# Designing a minibinder against an HscB co-chaperone homolog

The target is the co-chaperone protein HscB homolog from a Betaproteobacteria bacterium.

Target sequence: MLLLDKNYFELLNLPRTFAIDERLLEQKYRDLVAAVHPDRFVTDSPEQRRLAMQAATLANEAWRCLRDPCSRAAYLCRLEGISVDAAARAGASAEFLTEQMEWREALDEARLAARLSDLQGLKINVAEARQRVLANVTELIDTRANFEAAAGLVGQLMYIDRFSEQVDEAIDDLS

Starting minibinder: SEPERLLRFVEETLAELERMPRDNPEKYLEYYGPGDFARKRLRELLAAGEIDREVVERELERFERLFDRVAQ

Computed backbone of the complex, before any changes:
């Protein structure tokens, strides 16, 4: 089967949607990797071996892209011809910026107080905000097909994920 | 005050951007980082007369130097 002309969803035989079953994604990835394993091409021509190696590389790329909600959303936007860079710049809101200021202040205060419970509470708040953004991306992509608005939210997801890492680092520093 | 809180947020955001790895800048991560949010808000407050021009210009110049270094 020629797999080089397929997008990642087609390559893994998955619906082209933002909402995915993560266990099914992993299963489809494992099935593809097994199907293109070199041991299945015992009497390979050089061309067949090259195609198998390309398919394995593409399977790994598809897996990394689709398993992460941020890169998955960006990829879906790109498939629709949307410049994620430009749309994400336009997507900031005063409400989101205010929330980020409050989070940064809470992180600083929790670090100064060396209070693990404050950091754990902040982590929960960040996770709840992340889920709200993900729900909005799901609605925009899967229900409204509004990929330009979804690309605006990708920037928020990137910031949230980076901030969550900083909270985790602060928690680790106290451990 | 709100302008002072924003300036502190900007300073901390710039410090985080300076600590990010330079050897693997995914372009859209650098592009979508907190820098774009902070720059936009600083310009809005400047236009509203709520923040000092010299302070804003200093912080914006720091953003530009940082982004130039990352783009290398």
């Amino acid at each position: 089967m020629l797999l080089l002309d397929k997008n990642y969803f087609e390559l893994l035989n998955l619906p082209r949607t933002f909402a995915i079953d993560e266990r099914l994604l992993e299963q489809k990835y494992r099935d593809l990797v097994a199907a293109v394993h070199p041991d299945r091409f015992v009497t390979d021509s050089p061309e067949q071996r090259r195609l198998a190696m390309q398919a394995a590389t593409l399977a790994n790329e598809a897996w990394r892209c689709l398993r992460d909600p941020c890169s998955r959303a960006a990829y879906l936007c790109r498939l629709e011809g949307i410049s994620v860079d430009a749309a994400a710049r336009a997507g900031a809101s005063a409400e989101f910026l205010t929330e980020q200021m409050e989070w940064r202040e809470a992180l600083d205060e929790a670090r100064l107080a060396a209070r693990l419970s404050d950091l754990q509470g902040l982590k929960i708040n960040v996770a709840e905000a992340r889920q709200r953004v993900l729900a909005n991306v799901t609605e925009l992509i899967d229900t409204r097909a509004n990929f330009e608005a979804a690309a605006g939210l990708v920037g928020q997801l990137m910031y949230i994920d980076r901030f969550s890492e900083q909270v985790d680092e602060a928690i680790d520093d106290l451990s | 005050s709100e302008p002072e809180r924003l300036l502190r947020f900007v300073e901390e955001t710039l410090a985080e951007l300076e600590r990010m790895p330079r050897d693997n800048p995914e372009k859209y991560l650098e592009y979508y980082g907190p820098g774009d949010f902070a720059r936009k808000r600083l310009r809005e407050l400047l236009a509203a007369g709520e923040i000092d021009r010299e302070v804003v210009e200093r912080e914006l110049e720091r953003f530009e130097r940082l982004f130039d270094r990352v783009a290398q």

Every structure and every effect on binding described here comes from computation rather than experiment.

## The binder's first helix

In trial 1, the binder with Leu6Ser is predicted to underperform the starting design. The substitution replaces a hydrophobic side chain in helix 1 with a small polar one. Neither version settles into a reliable pose on the target, so contacts cannot explain the difference. Leu6 stays.

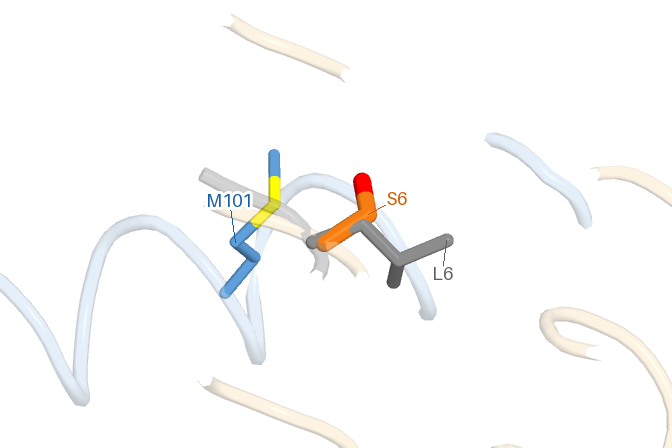
Leu6Ser is shown near target Met101, with the old side chain in gray, the new one in orange and target residues in blue. Throughout, dashed lines are the polar contacts of just the one model drawn; the text follows the consensus of the predictions, so the two can differ.

Trial 2 tests Arg5Glu together with Phe9Tyr. The predicted verdict is a loss. One substitution reverses a charge and the other adds a hydroxyl to a ring, but the binder's placement remains uncertain and their effects cannot be separated. Neither is kept.

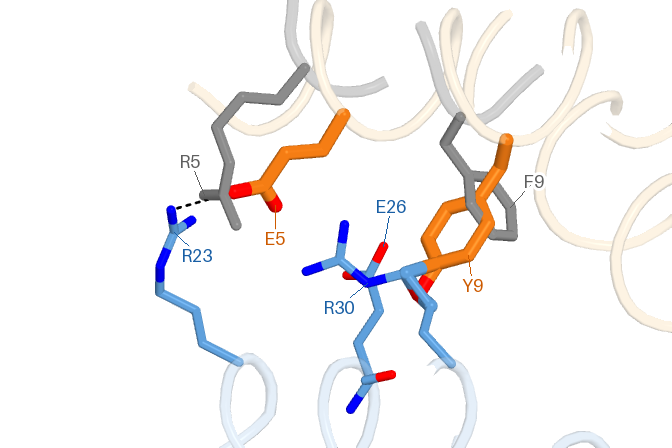
Arg5Glu and Phe9Tyr are shown with target Arg23, Glu26 and Arg30, with the old binder laid onto the new pose.

## Helix 2 and neighboring positions

Introduced into the starting design in trial 3, Glu30Pro produces a predicted gain in binding. The binder now has a well-defined pose, with Pro30 of helix 2 resting against the target's Met158 and Tyr159. A compact nonpolar ring plausibly suits these neighbors better than a charged glutamate. Proline also restricts the backbone, which may help shape this part of the helix. This becomes the best design so far.

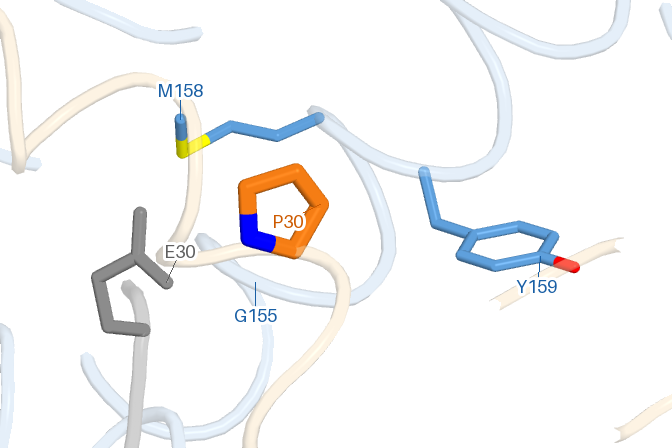
Glu30Pro is shown with target Gly155, Met158 and Tyr159, with the old binder laid onto the new pose.

In trial 4, the binder with Leu6Ala and Ala38Pro is predicted to fall far below the best design so far. Beforehand, Leu6 packs against target Met101 and Ala38 grazes target Leu97; afterward, no dependable pose remains. Alanine removes much of a hydrophobic contact, while a proline within a helix removes a backbone hydrogen bond and can cause a kink. Either could be responsible, and both are discarded.

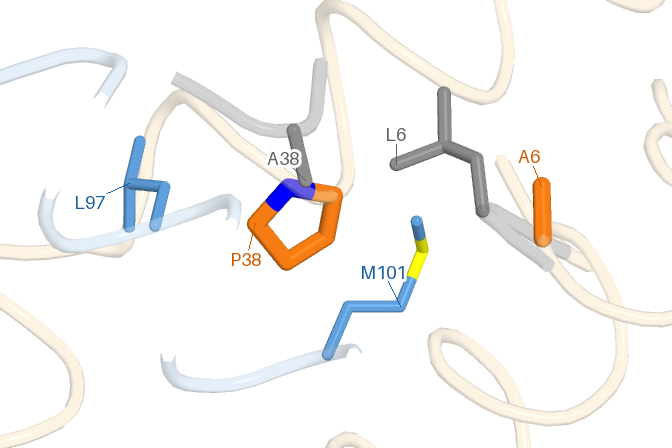
Leu6Ala and Ala38Pro are shown with target Leu97 and Met101.

Trial 5 tests Tyr31Trp. The predicted verdict is neutral. Both rings lie against the target's Tyr159, and elsewhere the binder's Glu16 gains a hydrogen bond to target Gln166. The position appears to have room for a larger aromatic group without rewarding it. Tyr31 stays.

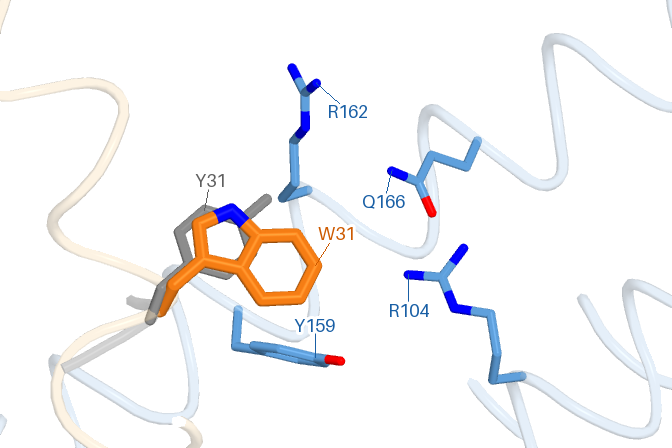
Tyr31Trp is shown with target Arg104, Tyr159, Arg162 and Gln166.

## Helix 3 and the charged side chains

Introduced into the best design so far in trial 6, Phe67Arg produces no net change in predicted binding. Neither side chain at this helix 3 position makes lasting contact with the target, which probably explains why such different chemistry matters so little. The binder's Arg39 no longer sits close to the like-charged target Arg89, but no overall benefit follows. The substitution is not kept.

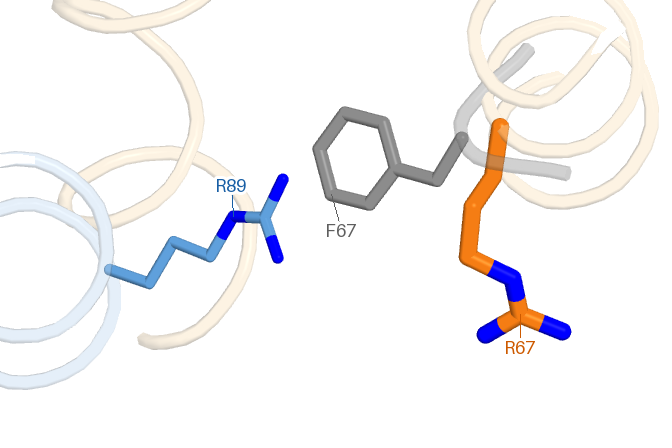
Phe67Arg is shown with target Arg89.

In trial 7, the binder with Arg5Val is predicted to underperform the best design so far. Arg5 lies against the target's Glu105 and forms a salt bridge with it, whereas the valine variant has no reliable pose. Valine has neither the reach nor the charge for that pairing, and it is also less favorable in a helix. Arg5 stays.

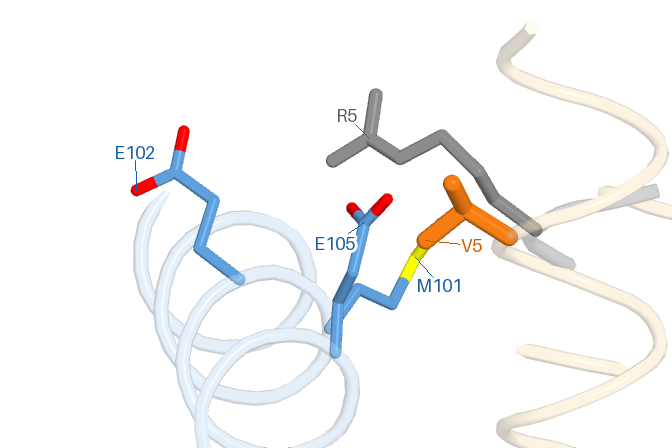
Arg5Val is shown with target Met101, Glu102 and Glu105.

Trial 8 tests Glu16Gln with Glu26Asp. The verdict is no real change in predicted binding. Position 16 trades a salt bridge with target Arg162 for a hydrogen bond to target Gln166. Position 26, which only brushes target Met158, loses steady contact when shortened. One polar interaction may be standing in for another, although the paired test leaves this uncertain. Neither substitution is carried forward.

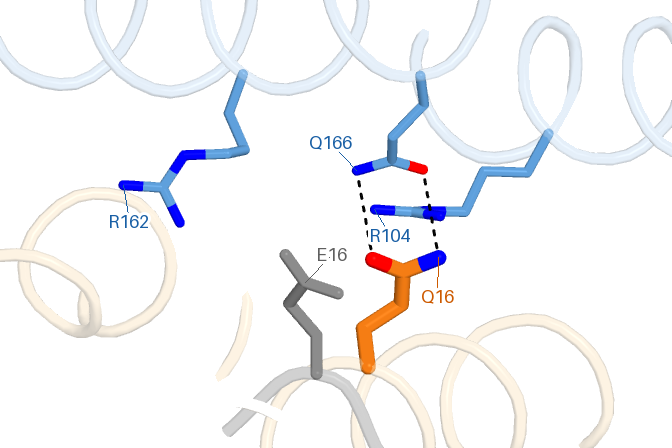
Glu16Gln is shown with target Arg104, Arg162 and Gln166.

## The helix 2 face from position 29 to 37

Introduced together in trial 9, Tyr31Phe and Pro34Ile produce a large predicted gain over the best design so far. Phe31 keeps the contact with target Tyr159 and adds one with target Arg162. Where Pro34 touches only Tyr159, Ile34 also reaches the target's Phe96 and Leu97. Elsewhere, the binder's Glu16 gains a salt bridge to target Arg104 and a hydrogen bond to target Gln166. The binder's Arg5 stops packing against target Glu105, and its Pro30 loses contact with Tyr159.

Isoleucine seems well suited to this cluster of nonpolar and aromatic side chains, and replacing proline restores a backbone hydrogen bond donor. However, removing the hydroxyl at position 31 may also contribute, so the credit belongs to the pair. Both are carried forward.

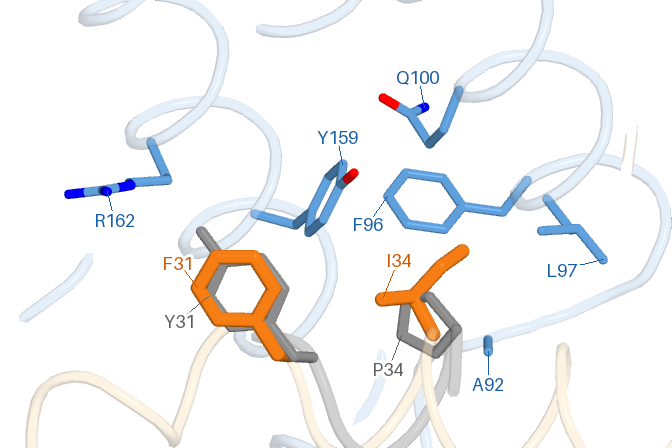
Tyr31Phe and Pro34Ile are shown with target Ala92, Phe96, Leu97, Gln100, Tyr159 and Arg162.

In trial 10, the binder with Gly33Ser is predicted to underperform the best design so far. Gly33 makes a backbone-to-backbone hydrogen bond with target Ala88. Serine instead packs against Ala88 and hydrogen bonds to the target backbone there and at Ala92. The binder's Pro30 regains target Tyr159, but its Glu12 loses a salt bridge with target Arg104. One reading is that even a small side chain shifts the binder where the backbones approach closely. Gly33 stays.

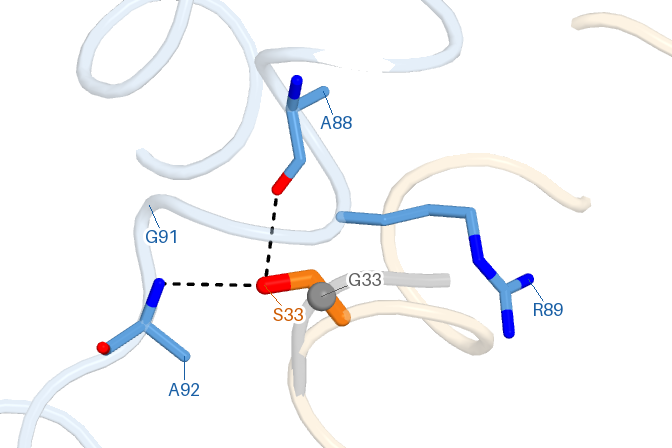
Gly33Ser is shown with target Ala88, Arg89, Gly91 and Ala92.

Trial 11 tests Phe37Ala. The predicted verdict is a gain. Phenylalanine lies against the target's Ala92, Ser93, Ala94 and Leu97, while alanine retains only Leu97. Meanwhile, the binder's Ile34 picks up target Gln100 and its Arg41 reaches Leu97, although its Asp36 loses a salt bridge with target Arg89. The bulky ring may have been propping the helix away from the target, in which case a smaller side chain lets its neighbors fit better. Ala37 joins the best design so far.

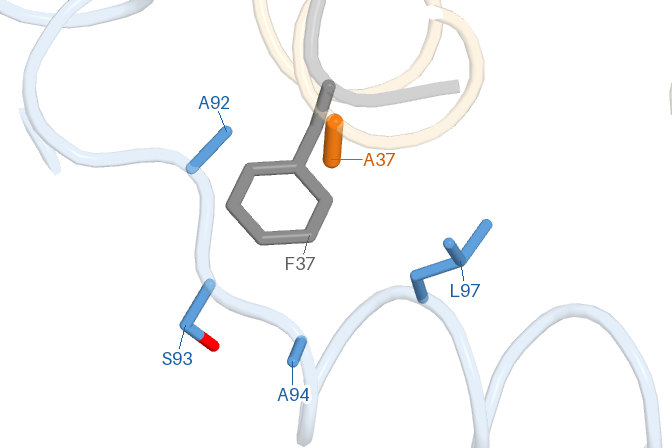
Phe37Ala is shown with target Ala92, Ser93, Ala94 and Leu97.

Introduced together in trial 12, Leu29Tyr and Phe31Glu produce a loss in predicted binding. Leu29 packs against the target's Asp85 and Met158, whereas Tyr29 only skims target Arg162. Glu31 still contacts target Tyr159 and Arg162 and forms a salt bridge with the latter, but the binder's Glu16 loses its own bridge to that arginine. The new ion pair may therefore merely replace an old one while nonpolar packing is given up. The loss cannot be assigned to either substitution alone, and both are dropped.

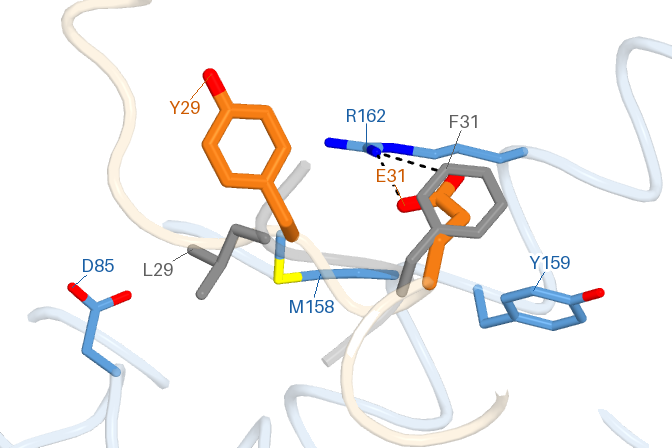
Leu29Tyr and Phe31Glu are shown with target Asp85, Met158, Tyr159 and Arg162.

## Around the target's Leu97, Met101 and Tyr159

In trial 13, the binder with Phe9Tyr is predicted to match the best design so far. Both rings nestle among the target's Leu97, Gln100, Met101 and Arg104, and tyrosine adds a hydrogen bond to target Tyr159. That bond may only repay the cost of taking the hydroxyl out of water. The result casts suspicion on Arg5Glu in trial 2, although the binder differed then. Phe9 stays.

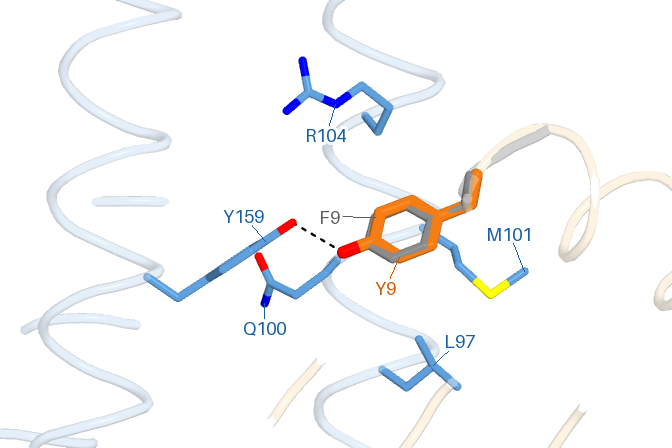
Phe9Tyr is shown with target Leu97, Gln100, Met101, Arg104 and Tyr159.

Trial 14 tests Leu6Ser with Tyr32His. The predicted verdict is a large loss. Serine keeps only a faint contact with target Met101, against which leucine packs. His32 preserves tyrosine's contact with target Arg89 and adds packing and a hydrogen bond with target Asp85, while the binder's Asp36 regains its salt bridge to Arg89. Given trial 1, the weakened hydrophobic contact is the likelier cause, but histidine is not tested alone. Neither is kept.

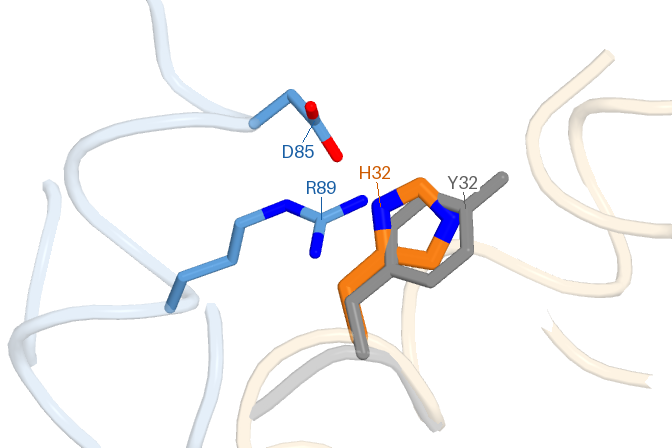
Tyr32His is shown with target Asp85 and Arg89.

Introduced into the best design so far in trial 15, Leu6Arg produces a large loss in predicted binding. Leucine's contact with target Met101 gives way to a complex with no dependable pose. Arginine is long, so simply having a large side chain is not enough. Together with the serine and alanine variants, this suggests that the position needs nonpolar bulk of a suitable shape. Leu6 stays.

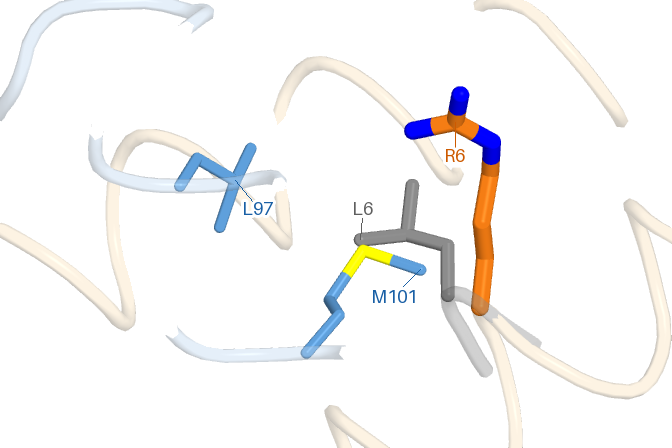
Leu6Arg is shown with target Leu97 and Met101.

In trial 16, the binder with Ile34Val is predicted to do about as well as the best design so far. Valine, one carbon smaller, holds on to the target's Phe96 and Tyr159 but no longer reaches Leu97 or Gln100. The binder's Arg41 also loses target Leu97, while its Asp36 regains the bridge to target Arg89. A branched nonpolar side chain against the two aromatic rings may be sufficient here. Ile34 is retained.

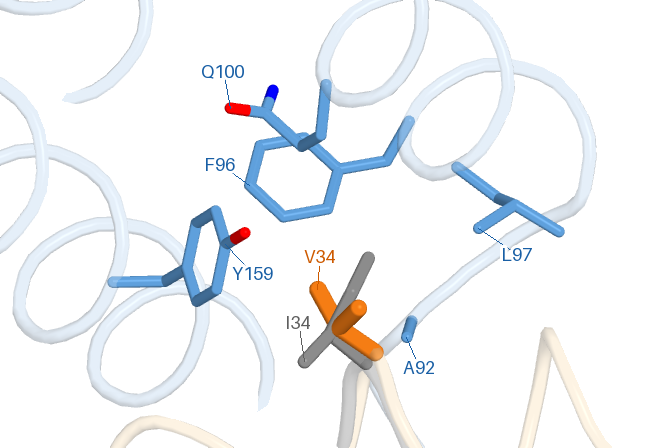
Ile34Val is shown with target Ala92, Phe96, Leu97, Gln100 and Tyr159.

Trial 17 tests Pro30Val. The predicted verdict is a large loss. Valine keeps proline's contact with target Met158 and adds target Tyr159, so local packing does not explain the result. Farther away, the binder's Glu16 loses its salt bridge to target Arg104, and its Arg41 loses target Leu97. Since both glutamate and valine fare worse than proline, the ring's shape or its restraint on the backbone probably matters beyond being nonpolar. Pro30 stays.

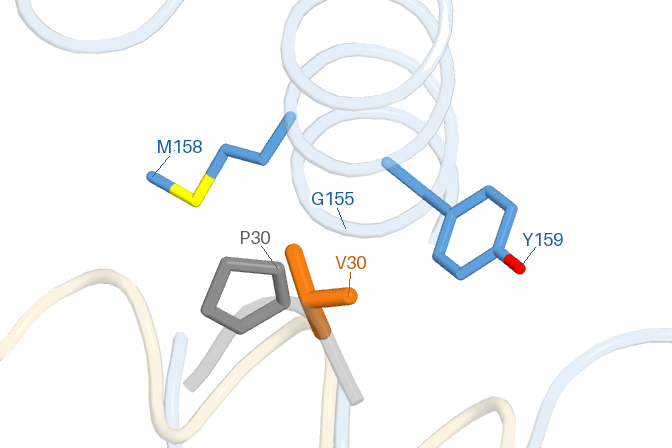
Pro30Val is shown with target Gly155, Met158 and Tyr159.

## The interface as a whole

The best design overall comes from trial 11 and carries Glu30Pro, Tyr31Phe, Pro34Ile and Phe37Ala. It is predicted to bind far better than the starting design, and its modelled interface is well defined.

Final minibinder: SEPERLLRFVEETLAELERMPRDNPEKYLPFYGIGDAARKRLRELLAAGEIDREVVERELERFERLFDRVAQ

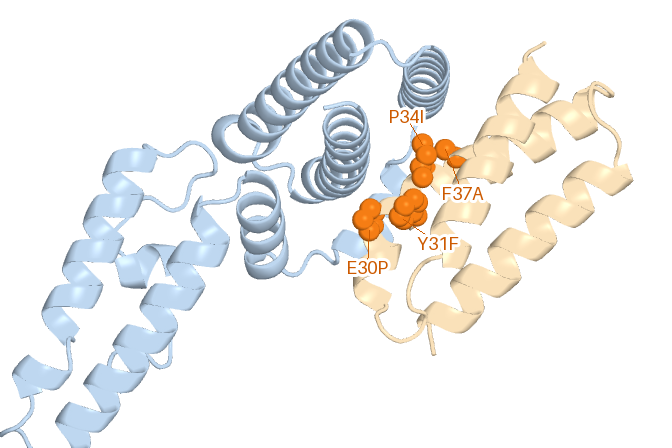
The final complex is shown with the target in pale blue, the binder in pale orange and the side chains that differ from the start as orange spheres.

The predictions favor a binder that covers the target's Phe96, Leu97, Met101, Met158 and Tyr159 with nonpolar side chains from two helices. On helix 1, they favor leucine at position 6 against target Met101 and an aromatic ring at 9, either phenylalanine or tyrosine. On helix 2, they favor proline at 30, glycine at 33, isoleucine or valine at 34, and a side chain as small as alanine at 37. Leu29 and an aromatic residue at 31 complete this face, though the evidence for them comes largely from paired substitutions.

Charged partners border this patch. The binder's Arg5 pairs with target Glu105, its Glu12 with target Arg104, and its Glu16 with target Arg104 and Arg162. The case for keeping Arg5 is the most direct, while glutamine at 16 appears tolerable in the one pairing tried.

The predictions argue against small or charged residues at position 6, valine at 5 or 30, serine at 33 and a bulky ring at 37, and they suggest caution with proline at 34 or 38. They also give little reason to add a hydrogen bond or salt bridge for its own sake, since several variants gain one without any improvement in predicted binding.